Interviewer: The surface this nanobody covers is mostly loops, with a few helical residues at the edges, on a thioredoxin from the Bacteroidota/Chlorobiota group.

The target is: MKNFRDLKNSNTPLLVDFWADWCQPCKMMQPILKEVKHHFGDKVNIIKVNVDKNQVAAGRYMIQNIPTIMIFKNGNTVFKQAGVMQSASLINELNKHIL

The starting binder is: QVQLVESGGGLVQAGGSLRLSCAASGITSSIIYMGWYRQAPGKERELVAGIVISDGRTYYADSVKGRFTISRDNAKNTVYLQMNSLKPEDTAVYYCAAAAGYYTLRWYWGQGTQVTVSS

Backbone model:
């Protein structure tokens, strides 16, 4: 797998789901992200970052709540929101960043 | 709002033991997870151990498995970290953390307690 830095800097939008094993609301994101990936295919990259296994990323992006969704494009943060997001909302947000 | 206070840190020889305590106060009924994280000088914070309040499931970093044990006392809203077979690389500020809420979980952090392991 390409590392986070390479995916973040890509022109292809990267959606990151910050989660933890013990986080029950985080589990609601799994089917949602599956639907979003099905919708966009290769036009969007989606990864999940376990905050307990990657405190570096959690600290760097000041993750104070989980789940938290971030979207990156060309090395820039273009979206950050705490809480479960529905697939329609994510699709709408990602469409702003696909050329 | 949740407040966390750590205690039990100190200086210890390699191979020794320490027990850390973390007392939670405030709106503690919404806490669903408590854990210990550590940060050495010049390094990023890392998970040490965590415990789920409802069922007691535990999580450990690979570097501490078999040496450290997390436990809790429900009556006192307190979690403990028993640290055995300490090594110099365990030297760090140890932070207690709690995740609280229902639909979105928020992190709360203590001020930290220093653990120094001399060779």
């Amino acid at each position: 797998m390409k590392n986070f830095r390479d995916l973040k800097n890509s022109n292809t939008p990267l959606l990151v789901d910050f989660w933890a094993d013990w986080c029950q609301p985080c589990k609601m994101m799994q089917p949602i992200l599956k639907e979003v990936k099905h919708h966009f295919g290769d036009k969007v990259n989606i990864i999940k970052v376990n905050v307990d296994k990657n405190q570096v990323a959690a600290g760097r992006y000041m993750i104070q709540n989980i789940p938290t969704i971030m979207i990156f494009k060309n090395g820039n943060t273009v979206f950050k929101q705490a809480g479960v997001m529905q697939s329609a909302s994510l699709i709408n947000e990602l469409n702003k960043h696909i050329l | 709002q949740v407040q966390l206070v750590e205690s039990g840190g100190g200086l210890v020889q390699a191979g020794g033991s320490l027990r850390l305590s973390c007392a939670a106060s405030g709106i503690t009924s919404s806490i669903i997870y408590m854990g210990w994280y550590r940060q050495a000088p010049g390094k990023e914070r890392e998970l040490v151990a965590g415990i789920v309040i409802s069922d007691g499931r535990t999580y450990y970093a690979d570097s501490v498995k078999g040496r450290f044990t997390i436990s809790r006392d429900n009556a006192k809203n307190t979690v403990y970290l028993q640290m055995n077979s300490l090594k110099p690389e365990d030297t760090a500020v140890y932070y207690c953390a709690a995740a609280a809420g229902y639909y979105t979980l928020r992190w709360y952090w203590g001020q930290g307690t220093q653990v120094t392991v001399s060779s």

How do they meet?

Designer: The binder's CDR loops gather around target W22, while its framework meets target D52, Q55 and V56. Numbering is sequential along each chain. All structures and binding effects here are computed predictions, not measurements.

Interviewer: Binder Y33, in CDR1, rests against target W22. Is Y33→R predicted to make a weaker binder?

Designer: Yes, far weaker. No reliable binding pose emerges, probably because a flexible, charged side chain replaces a ring poorly beside tryptophan. The starting design remains the current lead.

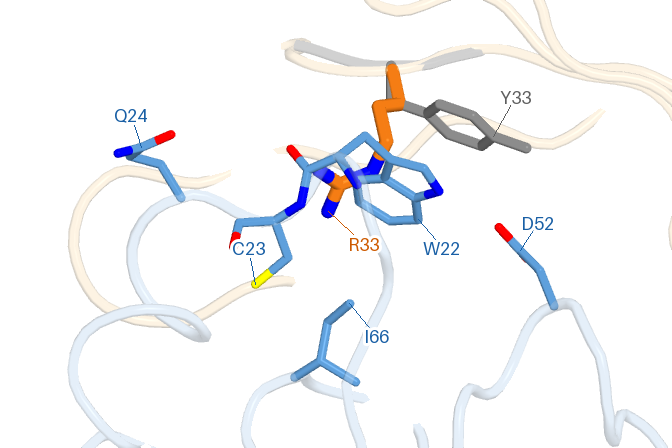
Y33→R is overlaid on the earlier pose near target W22 and D52, with the old side chain gray, the new orange and target residues blue. Here and below, any dashes link polar atoms that lie close in one sampled model; the text follows the consensus of the predictions, so the two can differ.

Interviewer: Neighbouring I32 also touches target W22. Tell me whether I32→Y affects binding.

Designer: It seems to: predicted binding improves. Tyrosine keeps that contact and hydrogen-bonds to the backbone of target W22 and Q24, which isoleucine's side chain cannot do. Those bonds likely anchor CDR1. This becomes the current lead.

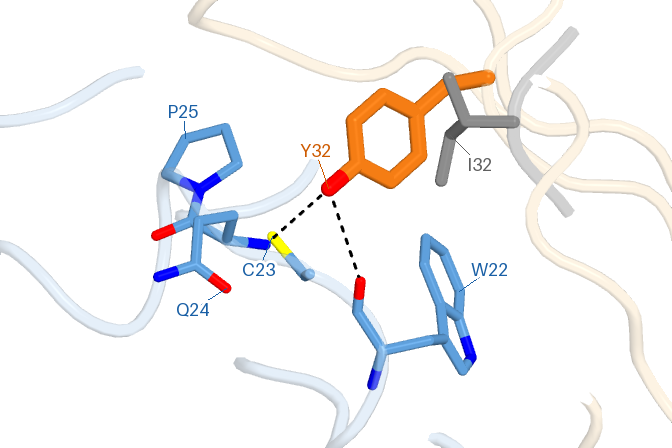
I32→Y is shown beside target W22 and Q24.

Interviewer: Besides those Y32 bonds, the binder has L105 in CDR3, touching target W22, C23 and P25 and bonding to the I66 backbone. Would it bind better or worse after Y32→E + L105→A?

Designer: Far worse, by prediction, with no dependable pose. Losing the tyrosine's bonds and the leucine's bulk could both matter, and this step cannot separate them.

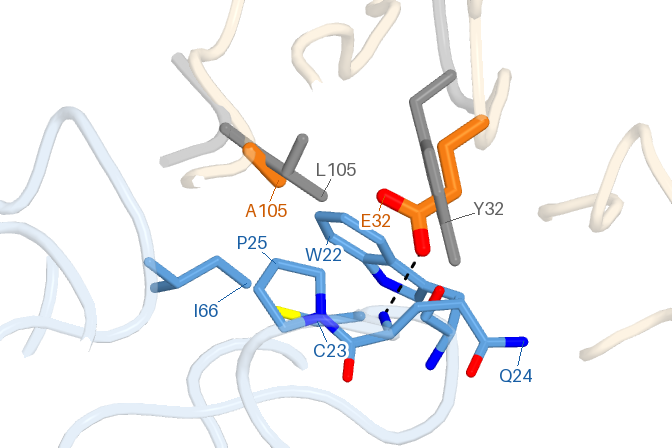
Y32→E + L105→A appears with target W22, Q24, P25 and I66.

Interviewer: Binder Y59, in CDR2, lies against target D21 and W22, while Y102 in CDR3 grazes target P25. I wonder whether Y59→R + Y102→L weakens the binder.

Designer: Yes, it is predicted to be much weaker. Arginine keeps only the D21 contact, leucine still grazes P25, and binder Y37 leaves target Q55. Removing a ring from W22 is a plausible cause, though neither substitution is isolated.

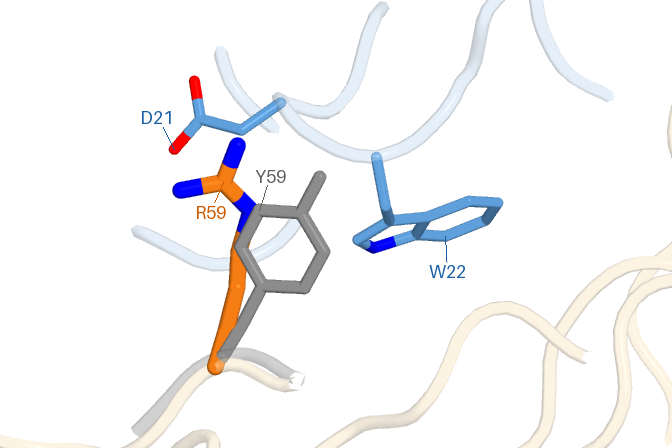
Y59→R is drawn against target D21 and W22.

Interviewer: Binder W107, in CDR3, touches target W22 and Q64 and pairs with the Q64 backbone. Does Y102→G + W107→F, which also replaces the tyrosine grazing P25, affect binding?

Designer: It seems to: modelled binding improves. Phenylalanine keeps the backbone bond and nestles against target W22, V51 and I66. Binder G102 remains marginal, Y103 gains target M28, and L105 loses W22. The smaller ring may fit this nonpolar patch better, or glycine may relax the loop. Both substitutions join the current lead.

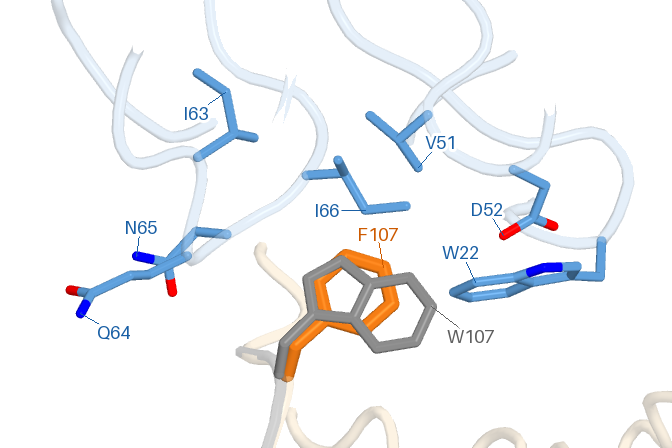
W107→F sits among target W22, V51, Q64 and I66.

Interviewer: Binder T104, in CDR3, contacts target N65, A82 and G83. Better or worse after T104→S?

Designer: Neither; predicted binding is similar. Serine only brushes those residues, binder F107 trades target V51 for Q64, and the framework loosens at target Q55. Threonine's methyl group appears dispensable here, but the current lead keeps T104.

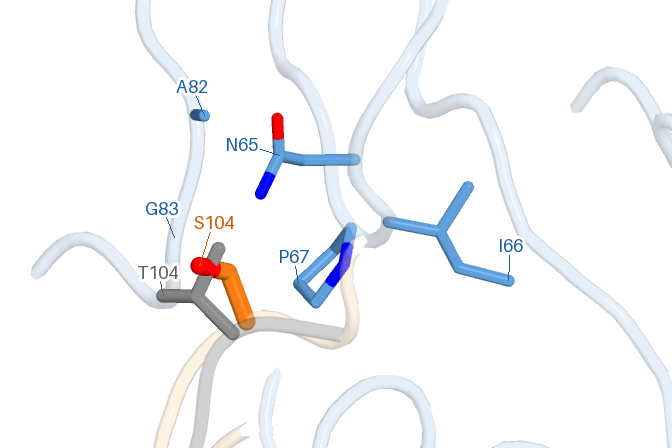
T104→S is shown near target N65, A82 and G83.

Interviewer: Binder M34, in CDR1, has no consistent target contact, R57 in CDR2 skims target W22, and T104 sits as before. Does M34→R + R57→K + T104→S make a weaker binder?

Designer: Not weaker; stronger, in fact, in the prediction. Serine now hydrogen-bonds to target N65, while R34 and K57 make no lasting contact. Binder Y103 gains packing and a backbone bond with target V84, and binder E44 bonds to the target V56 backbone. Since serine alone changes little, the other substitutions may help indirectly, though the contacts don't show how. All three enter the current lead.

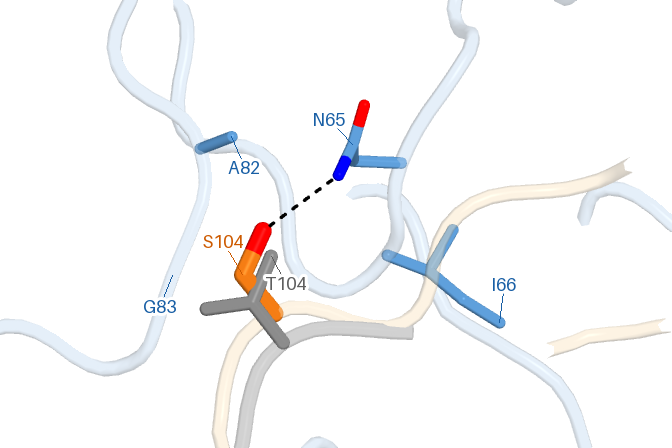
T104→S appears beside target N65, I66, A82 and G83.

Interviewer: With S104 bonded to target N65 and F107 against target W22, V51 and I66, tell me whether S104→T + F107→W affects binding.

Designer: It seems to: predicted binding weakens sharply. Threonine packs without the N65 bond, tryptophan touches Q64 instead of V51, and binder Y103 loses its hold on target V84. The larger pair probably seats CDR3 less well.

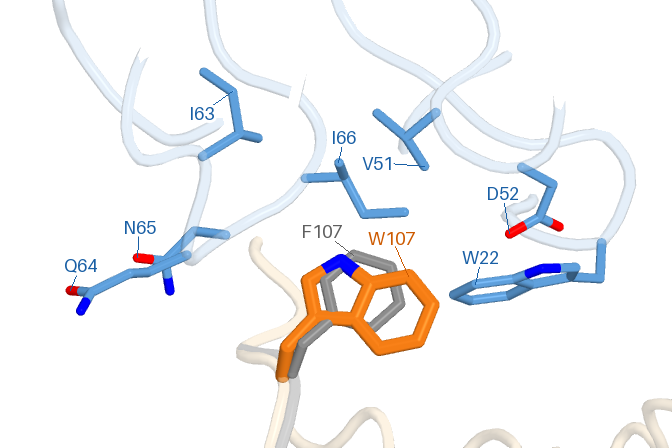
F107→W is drawn with target W22, V51, Q64 and I66.

Interviewer: Binder Y32 touches target W22 and bonds to the W22 and Q24 backbone. Would binding be better or worse after Y32→W?

Designer: Worse, the prediction says. Tryptophan leans on Q24 and makes neither bond. That suggests the position needs tyrosine's well-placed hydroxyl more than extra aromatic surface.

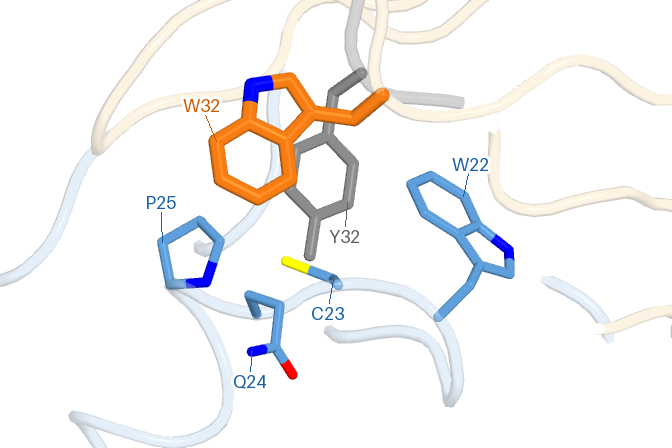
Y32→W lies beside target W22 and Q24.

Interviewer: Binder L105 now touches target P25 and pairs with the I66 backbone. Might L105→I weaken the binder?

Designer: Yes, it is predicted to be weaker. Isoleucine keeps both interactions and even adds target W22, though binder E44 loses its bond to target V56. Branching next to the backbone may suit this loop poorly.

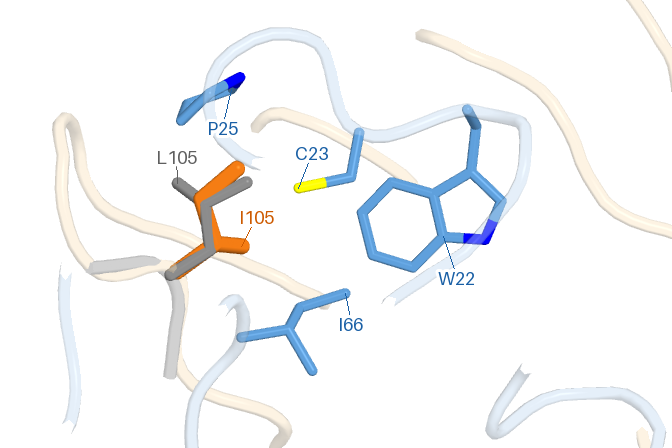
L105→I is shown with target W22, P25 and I66.

Interviewer: Binder Y33 still rests on target W22. Does Y33→R affect binding in the current lead?

Designer: It seems to: computed binding weakens greatly, again without a credible pose. The gains elsewhere apparently cannot compensate for arginine replacing this ring.

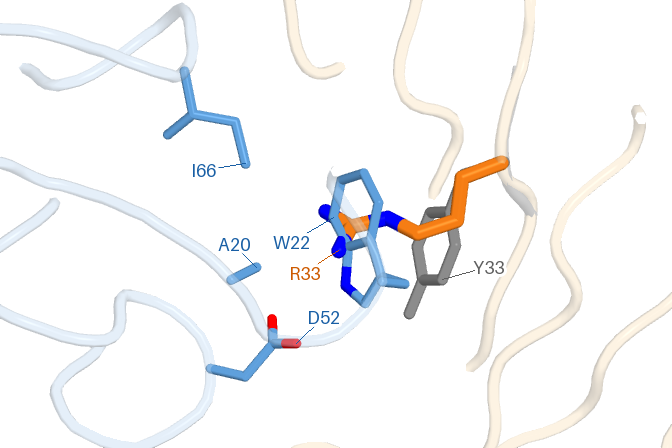
Y33→R is overlaid on the earlier pose near target W22, D52 and I66.

Interviewer: In CDR3, Y103 contacts target M28 and V84, with a backbone bond to V84, and R106 touches target N65. Better or worse after Y103→M + R106→Q?

Designer: Neither; binding is expected to be similar. Methionine preserves those interactions and adds target P25, and glutamine still meets N65. Neither the ring nor the charge seems essential. The current lead stays unchanged.

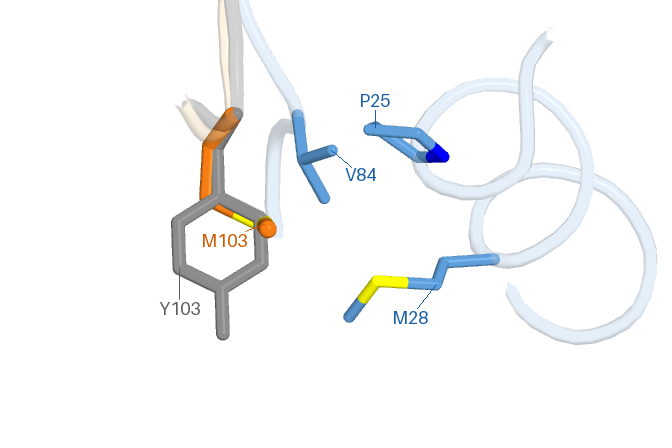
Y103→M appears among target P25, M28 and V84.

Interviewer: Returning to binder L105, against target P25 and bonded to I66, I wonder whether L105→V gives a weaker binder.

Designer: Yes, far weaker in the prediction. Valine makes the same contacts as isoleucine, but binder Y32 loses its bond to target W22, and E44 its bond to target V56. Both replacements branch early, and valine's shorter reach may disturb the seating further.

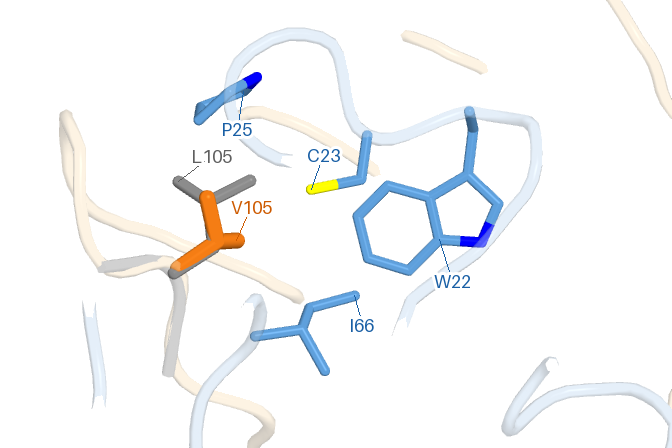
L105→V is drawn near target W22, P25 and I66.

Interviewer: Binder Y33 covers target W22, and Y103 holds target M28 and V84. Tell me whether Y33→V + Y103→V affects binding.

Designer: It seems to: predicted binding falls steeply. V33 still touches W22, but V103 only skims the surface and lacks the V84 backbone bond. Valine may be too short where methionine reaches, although losing the ring at 33 could contribute too.

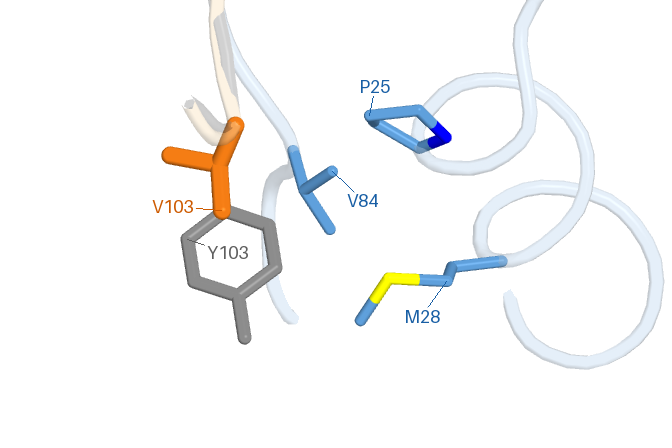
Y103→V is shown with target P25, M28 and V84.

Interviewer: Binder F107 fills the patch formed by target W22, V51 and I66. Would it bind better or worse after F107→N?

Designer: Much worse, by prediction, and no convincing pose remains. A small polar amide presumably cannot cover that hydrophobic patch as either aromatic ring does.

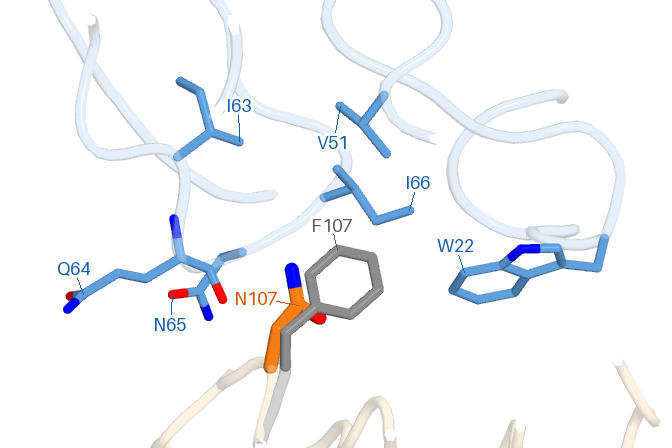
F107→N is overlaid on the earlier pose beside target W22, V51 and I66.

Interviewer: Binder Y32 bonds to the target backbone at W22 and Q24, and S104 to target N65. Does Y32→I + S104→T weaken the binder?

Designer: Yes, modelled binding is weaker. Both residues still pack, but their hydrogen bonds disappear, a likely cost. Binder Y103 also loses target V84, as in the earlier step restoring threonine, hinting that position 104 influences its neighbour.

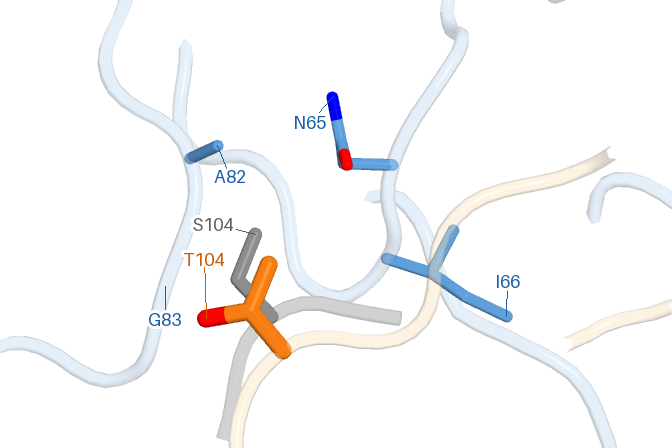
S104→T sits near target N65, A82 and G83.

Interviewer: Binder V52, in CDR2, makes only glancing contact with target W22. Does V52→M affect binding?

Designer: It seems to: predicted binding weakens greatly. Methionine just reaches target P25, while binder Y32 loses its W22 bond, and Y59 and R45 lose packing on target D21 and Q55, respectively. The longer side chain may push the binder out of position.

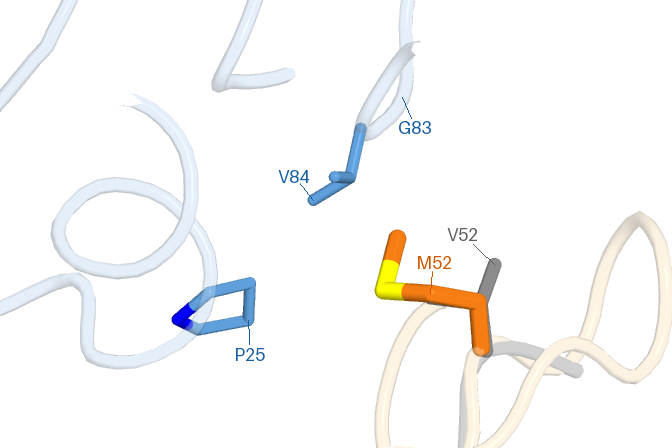
V52→M appears near target P25, G83 and V84, with the old binder overlaid on the new pose.

Interviewer: Binder Y33, Y59 and CDR3's A99 all touch target W22, and Y59 also meets target D21. Better or worse after Y33→H + Y59→V + A99→D?

Designer: Far worse, the prediction suggests, with no trustworthy pose. Shrinking two side chains and adding a charge probably dismantles the enclosure around W22, but no single substitution can be blamed.

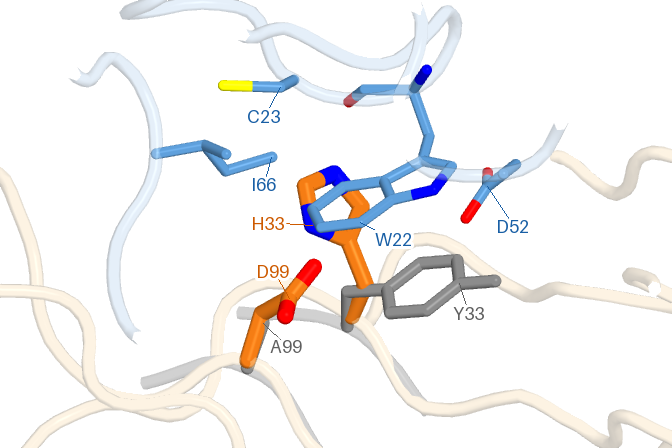
Y33→H + A99→D is overlaid on the earlier pose near target W22, D52 and I66.

Interviewer: Which design comes out best overall?

Designer: The one carrying I32→Y + M34→R + R57→K + Y102→G + T104→S + W107→F. It is predicted to bind far better than the start, with a confidently modelled interface.

Its sequence is: QVQLVESGGGLVQAGGSLRLSCAASGITSSIYYRGWYRQAPGKERELVAGIVISDGKTYYADSVKGRFTISRDNAKNTVYLQMNSLKPEDTAVYYCAAAAGGYSLRFYWGQGTQVTVSS

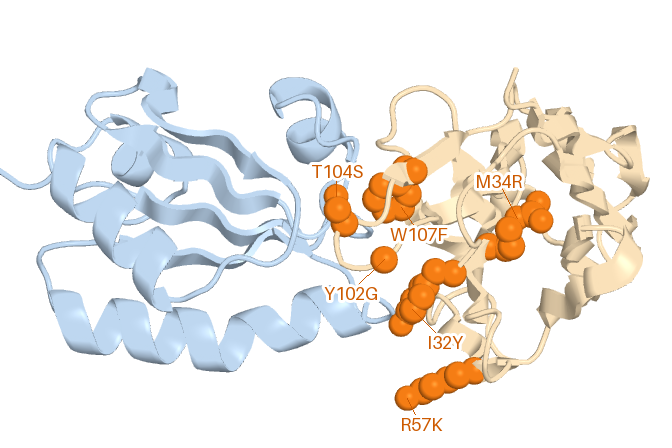
The whole final complex shows the target in pale blue, the binder in pale orange and the side chains that differ from the start as orange spheres.

Interviewer: So what does this target want from a binder?

Designer: The predictions favor enclosing target W22 with binder Y32, Y33, Y59, A99 and F107, with the tyrosine at 32 also bonding to the target backbone. Framework residues Y37, E44, R45 and L47 cover target D52, Q55 and V56, though no step tests them.

In CDR3, they favor backbone pairing with target Q64, I66 and V84, supported by phenylalanine at 107, leucine at 105 and a long, largely nonpolar side chain at 103. Serine at 104 is favored in combination with R34 and K57.

They disfavor arginine at 33, tryptophan at 32, a small polar residue at 107, early branching at 105 and extra length at binder position 52. Every variant that replaces a residue packed against target W22 with a charged one is predicted to bind far worse.